Interviewer: The target is the sporulation and cell division protein SsgA from Nocardiopsis: MSAATITHHTQWMSSDDDQTVHDLQLAYDPAHPYAIEARFVLDSSDPDAVLVWEVDRGVLDQGVASWAGDGDVRVRVWTPLPTLVLVELLDGITGRWGRFLARRTELEAFLAETYRLVPSGTEHVDVDATVAALLTGGEL

The starting design is a 64-residue minibinder: MISKEDLSDYEREQLYERIYKALERYFEKNGGDQKKEILRLLKKFKNGEISFVYFLKELKKLLK

Folding the sequences together gives this model.
Amino acid sequence: MSAATITHHTQWMSSDDDQTVHDLQLAYDPAHPYAIEARFVLDSSDPDAVLVWEVDRGVLDQGVASWAGDGDVRVRVWTPLPTLVLVELLDGITGRWGRFLARRTELEAFLAETYRLVPSGTEHVDVDATVAALLTGGEL
Amino acid sequence: MISKEDLSDYEREQLYERIYKALERYFEKNGGDQKKEILRLLKKFKNGEISFVYFLKELKKLLK
């Protein structure tokens, strides 16, 4: 659970099924400066019904300009209509890629806001704390 | 990894060194039945094959 400094409420359209519209929040926390959170709201009446994908900020930034990929994320300008960006996210449970269309200028504006807050090359991560939290799982 | 990331080669090497030291301290105290897999994943990060964010996500899975 992270406290985001920048949040942006948006909608992405699924390109696979009847073009379902998904409500989500894009979030950025300077304590995790390399990560963008895509928080999918599954049920507005249940605050715990949220799915979160962490996406590398640089990967998203390159993807909205042309193409980029990273393990479980693929981002590219959508060829049929370049004002849209195709975001593909691997569902680790099903092994299937979800395919979503986002507005390019909206992603660009969000990213620009994150880079104004934490410019490239100024990122700081408390590595010892990060690794300790992951390794203990709850030891603390 | 061919994508542009925020990390320079120098910054990636510095993160690698710090992560390795932190993991080493943990394994000395606690042992680690997944040490080999974790170090293999860390090597992929060091070599630029995966991003820092993806490395952390996979590390989290291995530690569950």
């Amino acid at each position: 659970m992270s406290a985001a400094t920048i949040t942006h409420h948006t909608q992405w359209m699924s390109s696979d099924d009847d073009q379902t519209v998904h409500d989500l929040q894009l979030a950025y926390d300077p304590a995790h400066p390399y990560a963008i959170e895509a928080r999918f709201v599954l049920d507005s009446s249940d605050p715990d019904a949220v799915l979160v994908w962490e996406v590398d900020r640089g990967v998203l930034d390159q993807g909205v300009a042309s193409w980029a990929g990273d393990g479980d994320v693929r981002v590219r300008v959508w060829t049929p209509l370049p004002t849209l960006v195709l975001v593909e996210l691997l569902d680790g449970i099903t092994g299937r890629w979800g395919r979503f269309l986002a507005r390019r200028t909206e992603l660009e504006a969000f990213l620009a806001e994150t880079y104004r807050l934490v410019p490239s090359g100024t990122e700081h991560v408390d590595v010892d704390a990060t690794v300790a939290a992951l390794l203990t799982g709850g030891e603390l | 990894m061919i994508s542009k990331e925020d990390l320079s080669d120098y910054e990636r090497e510095q993160l690698y060194e710090r992560i390795y030291k932190a993991l080493e301290r943990y394994f000395e105290k606690n042992g680690g039945d997944q040490k080999k897999e974790i170090l293999r994943l860390l090597k992929k990060f060091k070599n630029g094959e995966i991003s820092f964010v993806y490395f952390l996500k996979e590390l989290k899975k291995l530690l569950k």

Where do they meet?

Designer: Binder helices 1 and 3 lie against the target's hydrophobic V127, V131, L134 and L135. Helix 3 and the binder's opening loop also reach target Y34 and an acidic patch of E54, D56, D70 and D72. All structures and binding outcomes here are computed predictions, with nothing measured at the bench.

Interviewer: The start is our template, the design to beat. What do L23D and V53R do?

Designer: L23 grazes target V131 and L135, while V53 rests against target Y34, A35, E54 and D56. The design scores far below the template, with no reliable placement on the target. Either charge may be costly in a spot that held a hydrophobic side chain.

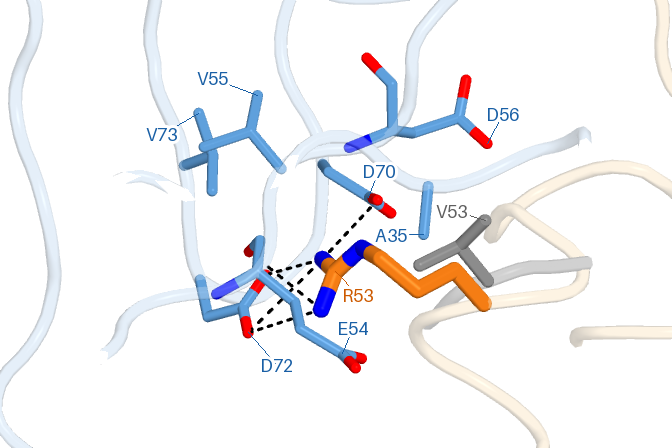
V53R near target A35, E54 and D56, with the old side chain gray, the new orange and target residues blue. Here and below, any dashes link polar atoms that lie close in one sampled model; the description keeps to bonds found in a majority of the models.

Interviewer: And Y26M with F52K?

Designer: Y26 contacts target L135, and F52 meets target Y34 and V125. This ranks far worse, and its binding position is uncertain. Trading a ring for a charge in greasy surroundings is a plausible cause, though Y26M could contribute.

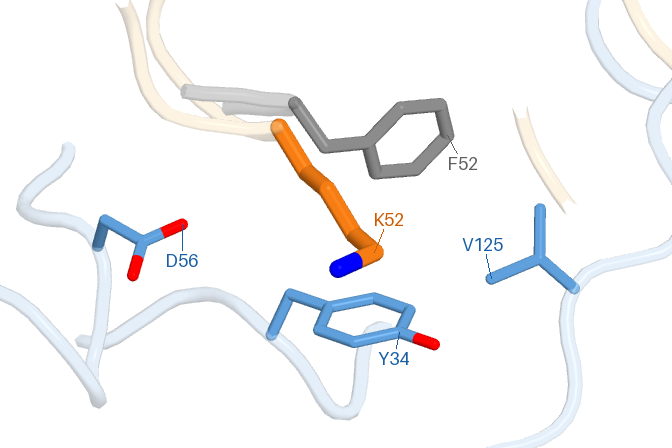
F52K beside target Y34 and V125.

Interviewer: What about L23P, N30Q and L56G?

Designer: L23 skims the target, N30 has no lasting contact, and L56 leans on target T130. The result is a poorer predicted binder without a dependable docking. Proline and glycine both tend to destabilize helices, so the fold may suffer.

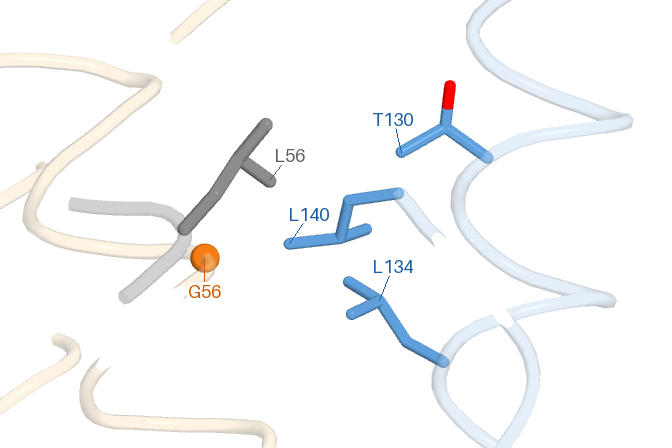
L56G near target T130 and L134.

Interviewer: Suppose we take Y26I, I50R and Y54S.

Designer: Y26 touches target L135, I50 brushes target D70, and Y54 covers target D70, G71 and D72. It scores about level, so the template stays. I26 and R50 keep the old contacts, and S54 hydrogen-bonds to D70, perhaps compensating for the missing ring.

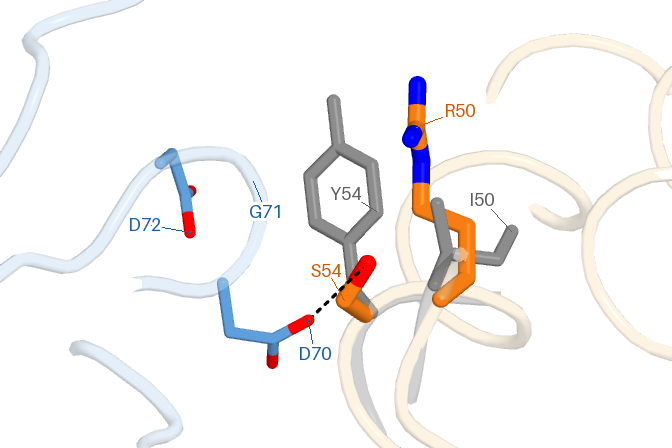
Y54S and I50R by target D70, G71 and D72.

Interviewer: How do M1Q and Y26F fare?

Designer: M1 lies on target G69 and D70, and Y26 on target L135. The ranking is essentially unchanged. Q1 only grazes G69 and F26 still meets L135, suggesting that neither the methionine nor the tyrosine hydroxyl is essential.

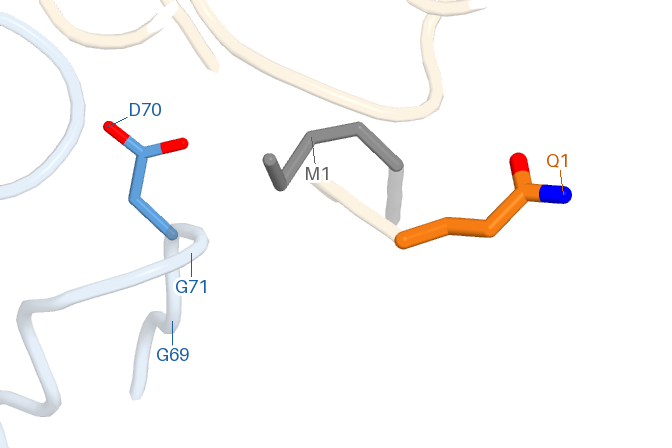
M1Q near target G69 and D70.

Interviewer: And K4N with Y26H?

Designer: K4 rests on target Q62 and hydrogen-bonds to it through its backbone, while Y26 meets target L135. The modelled interaction gets stronger, making this the template. H26 retains L135 and N4 hardly reaches Q62, so the contacts don't explain the gain.

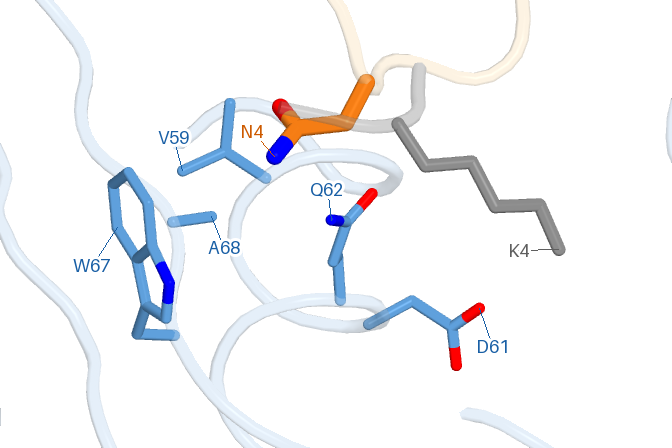
K4N near target Q62 and A68.

Interviewer: What happens with L7R, F52Y and Y54W?

Designer: L7 and F52 both contact target Y34, F52 also meets target V125, and Y54 spans target D70 to D72. This ranks worse. Y52 keeps its partners, but R7 loses Y34 and W54 loses D70. Binder D6 also drops its contacts with target Y34 and R57 and its hydrogen bond to Y115. A dislodged opening loop may be responsible.

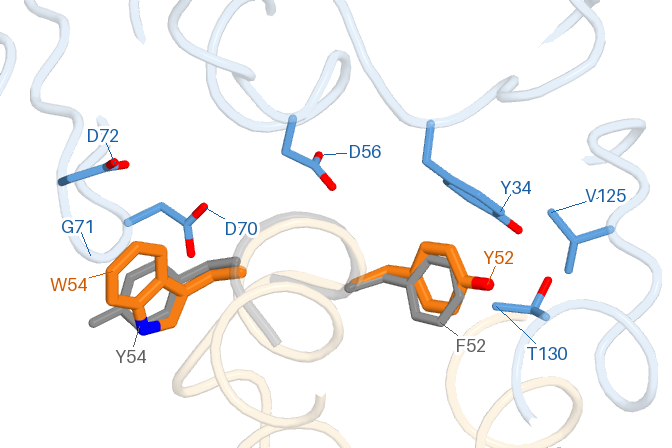
Y54W and F52Y among target Y34, D70, D72 and V125.

Interviewer: What of I2K and D6G?

Designer: I2 touches target V59. D6 contacts target Y34, forms a salt bridge with R57 and hydrogen-bonds to Y115 and S120, but sits near acidic E123. The design scores about the same and isn't kept. Both positions lose nearly all contact, so those bonds may be worth little, or relief from repulsion may offset them.

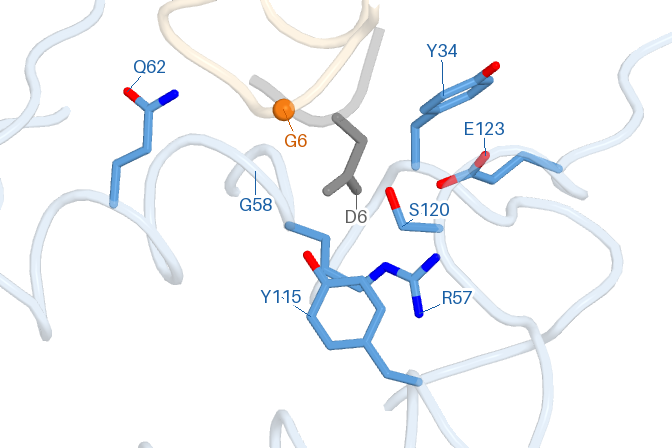
D6G near target R57, Y115, S120 and E123.

Interviewer: Now consider L15Y, Y54T and K60R.

Designer: L15 just reaches target V127, Y54 covers target D70 to D72, and K60 lies along target L134. This is a better predicted binder and becomes the template. On the target, Y15 hydrogen-bonds to Y34 and presses against it and V127, T54 hydrogen-bonds to D70, and R60 adds a salt bridge to E54. Any could help, although serine at binder position 54 makes a similar bond in a design that only ties.

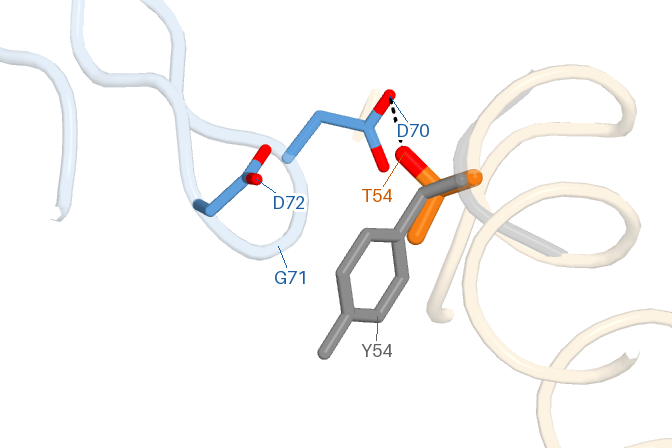
Y54T beside target D70, G71 and D72.

Interviewer: Where do E5G and L63Y leave us?

Designer: E5 sits near the like-charged target D56, and L63 contacts target L134 and L135. The modelled interaction gets weaker. G5 makes only faint contacts, and Y63 keeps L135 but loses L134. A floppier loop or a poorly fitting ring could outweigh removing the repulsion.

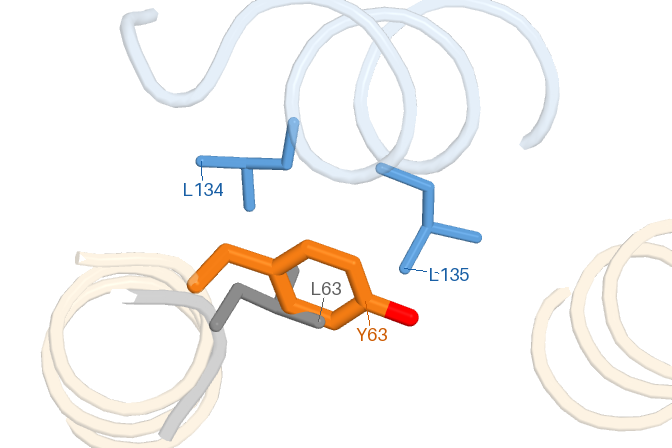
L63Y by target L134 and L135.

Interviewer: And E5D with L7M?

Designer: E5 is again close to target D56, and L7 rests on target Y34. The design scores above the template and replaces it. The shorter D5 scarcely reaches D56, and M7 keeps Y34. Binder S3 gains a hydrogen bond to target D70 and N4 meets target A68, while binder D6 loses its bonds to target R57 and Y115. The loop seems to settle into a more favorable position.

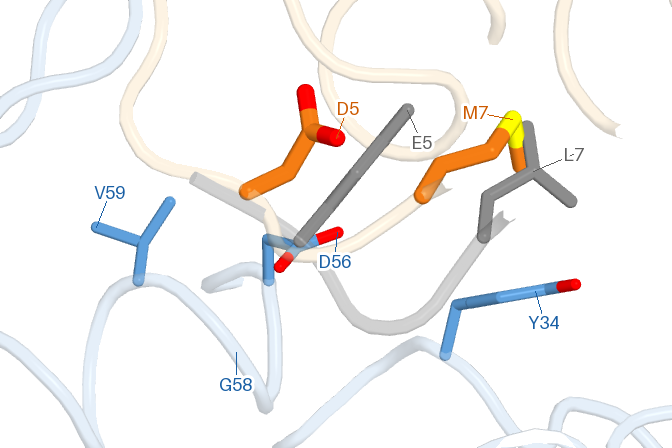
E5D and L7M near target Y34, D56 and V59.

Interviewer: What comes of D5I, M7I and Y15V?

Designer: D5 brushes target D56 and V59, M7 meets target Y34, and Y15 engages target Y34, V125 and V127. It ranks far worse. I5 gains packing on target G58, V59 and Q62, and I7 holds Y34, but V15 loses Y34 and binder S3 lets go of target D70. Valine is probably too short to replace the ring, though the loop changes may share the blame.

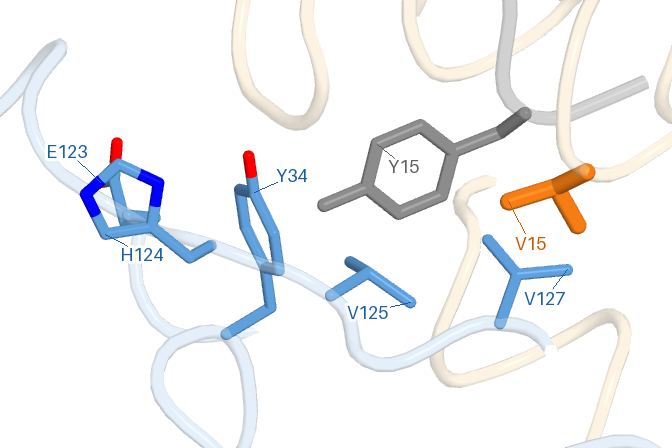
Y15V near target Y34, V125 and V127.

Interviewer: How about L23Q and L63F?

Designer: Both leucines now touch target L135, and L63 also meets L134. This is a far poorer predicted binder. F63 keeps both partners, whereas Q23 has no stable contact, and binder S3 and N4 lose hydrogen bonds. As with aspartate and proline, replacing L23 may undermine hydrophobic packing, but it never changes alone.

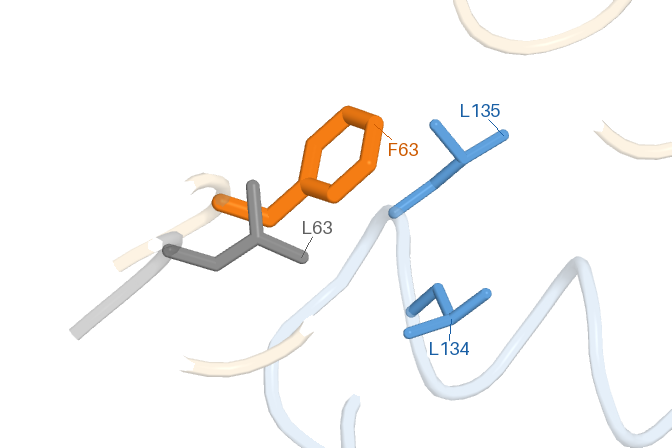
L63F against target L134 and L135.

Interviewer: Take N4E, Y15M and R60S.

Designer: N4 touches target Q62 and A68 and hydrogen-bonds to G69. Y15 engages target Y34, V125 and V127, and R60 pairs with target E54 while touching L134 and L140. The design scores below the template. E4 preserves the G69 bonds, but M15 retains only packing on Y34 and S60 loses the salt bridge and most contact. Those losses are the likelier cause.

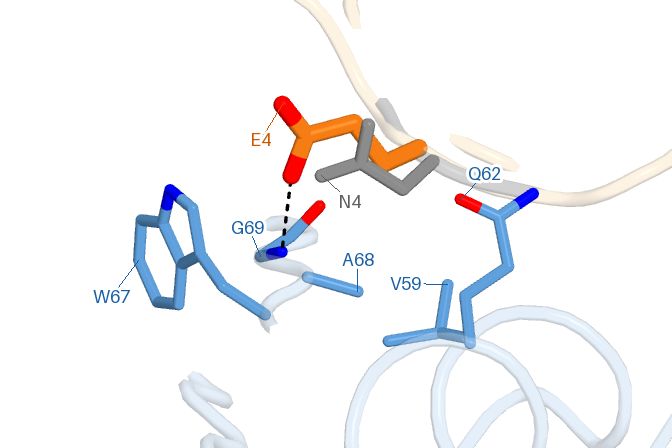
N4E near target Q62, A68 and G69.

Interviewer: And S3V with F27L?

Designer: S3 hydrogen-bonds to target D70, while F27 makes no consistent contact. It ranks about even, leaving the template in place. V3 still touches D70, L27 stays clear, and binder N4 loses its bonds to target G69. Binder D6 regains its bond to target Y115, so the loop may have comparable alternative arrangements.

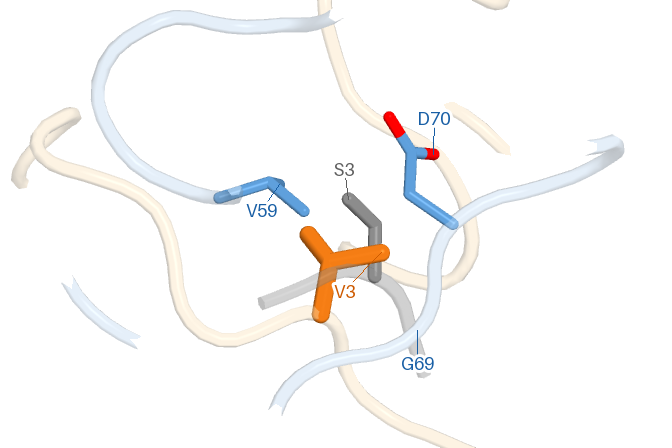
S3V beside target G69 and D70.

Interviewer: What do Y15H and E58Q give?

Designer: Y15 hydrogen-bonds to target Y34 and packs against it, V125 and V127, while E58 sits near the like-charged target D72. The modelled interaction gets weaker. Q58 removes that repulsion, but H15 loses the hydrogen bond and V125. Tyrosine's reach and hydroxyl appear to matter, consistent with the valine and methionine designs.

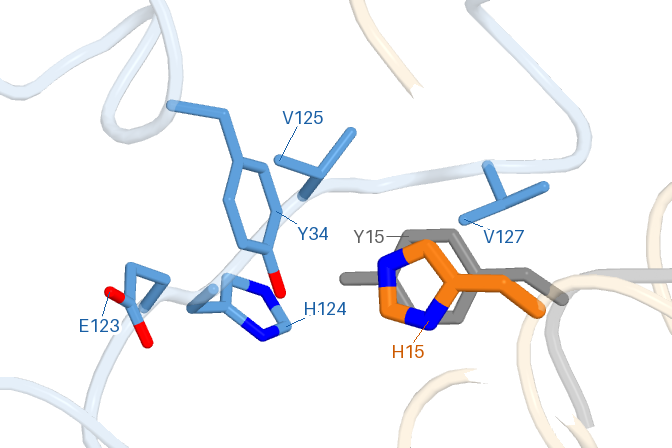
Y15H near target Y34, V125 and V127.

Interviewer: And R25E with V53I?

Designer: R25 grazes target D128, and V53 nestles against target Y34, A35, E54 and D56. This ranks worse. I53 keeps those neighbors, while E25 makes no lasting contact. The extra methyl may crowd a snug site, or the reversed charge may be unwelcome near D128.

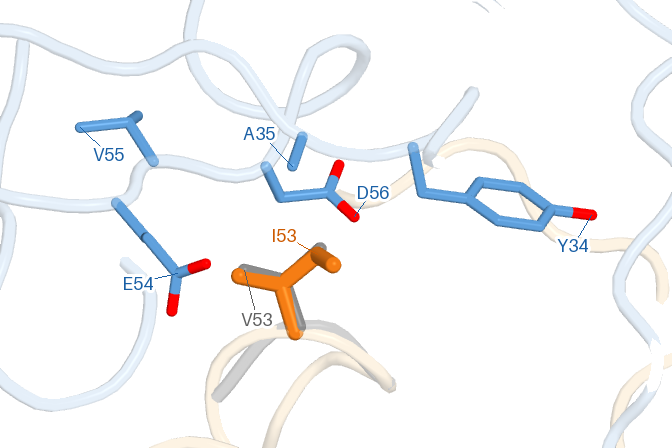
V53I among target Y34, A35, E54 and D56.

Interviewer: Which design is best overall?

Designer: The template carrying K4N, E5D, L7M, L15Y, Y26H, Y54T and K60R ranks far better than the start, with a confidently predicted interface.

Its sequence is: MISNDDMSDYEREQYYERIYKALERHFEKNGGDQKKEILRLLKKFKNGEISFVTFLKELRKLLK

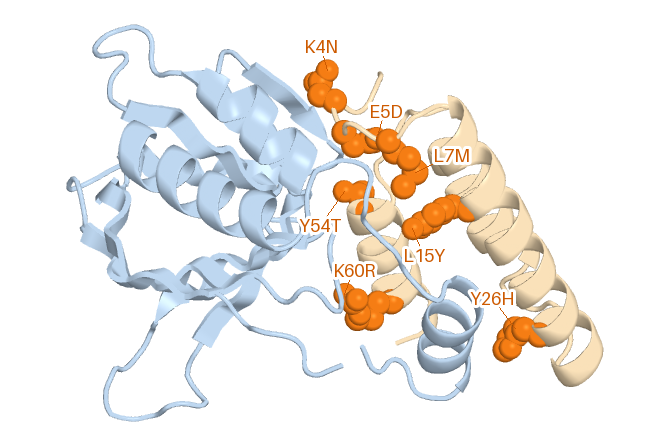
The final complex, with the target pale blue, the binder pale orange and side chains differing from the start as orange spheres.

Interviewer: So what does this target want from a binder?

Designer: The predictions favor hydrophobic side chains at binder positions 19, 22, 23, 56, 59 and 63 along the target helix from T130 to L135. Around target Y34, they favor the binder's flexible M7, aromatic F52, compact V53 and hydrogen-bonding Y15. For the acidic patch, they favor small hydroxyl residues at binder 51 and 54 and positive charges at 57 and 60. Binder position 26 and parts of the opening loop are more forgiving.

They disfavor charges at binder 23, 52 and 53, proline or glycine within the helices, smaller residues at 15 and rings at 63. Since every design combines changes, each preference remains an inference.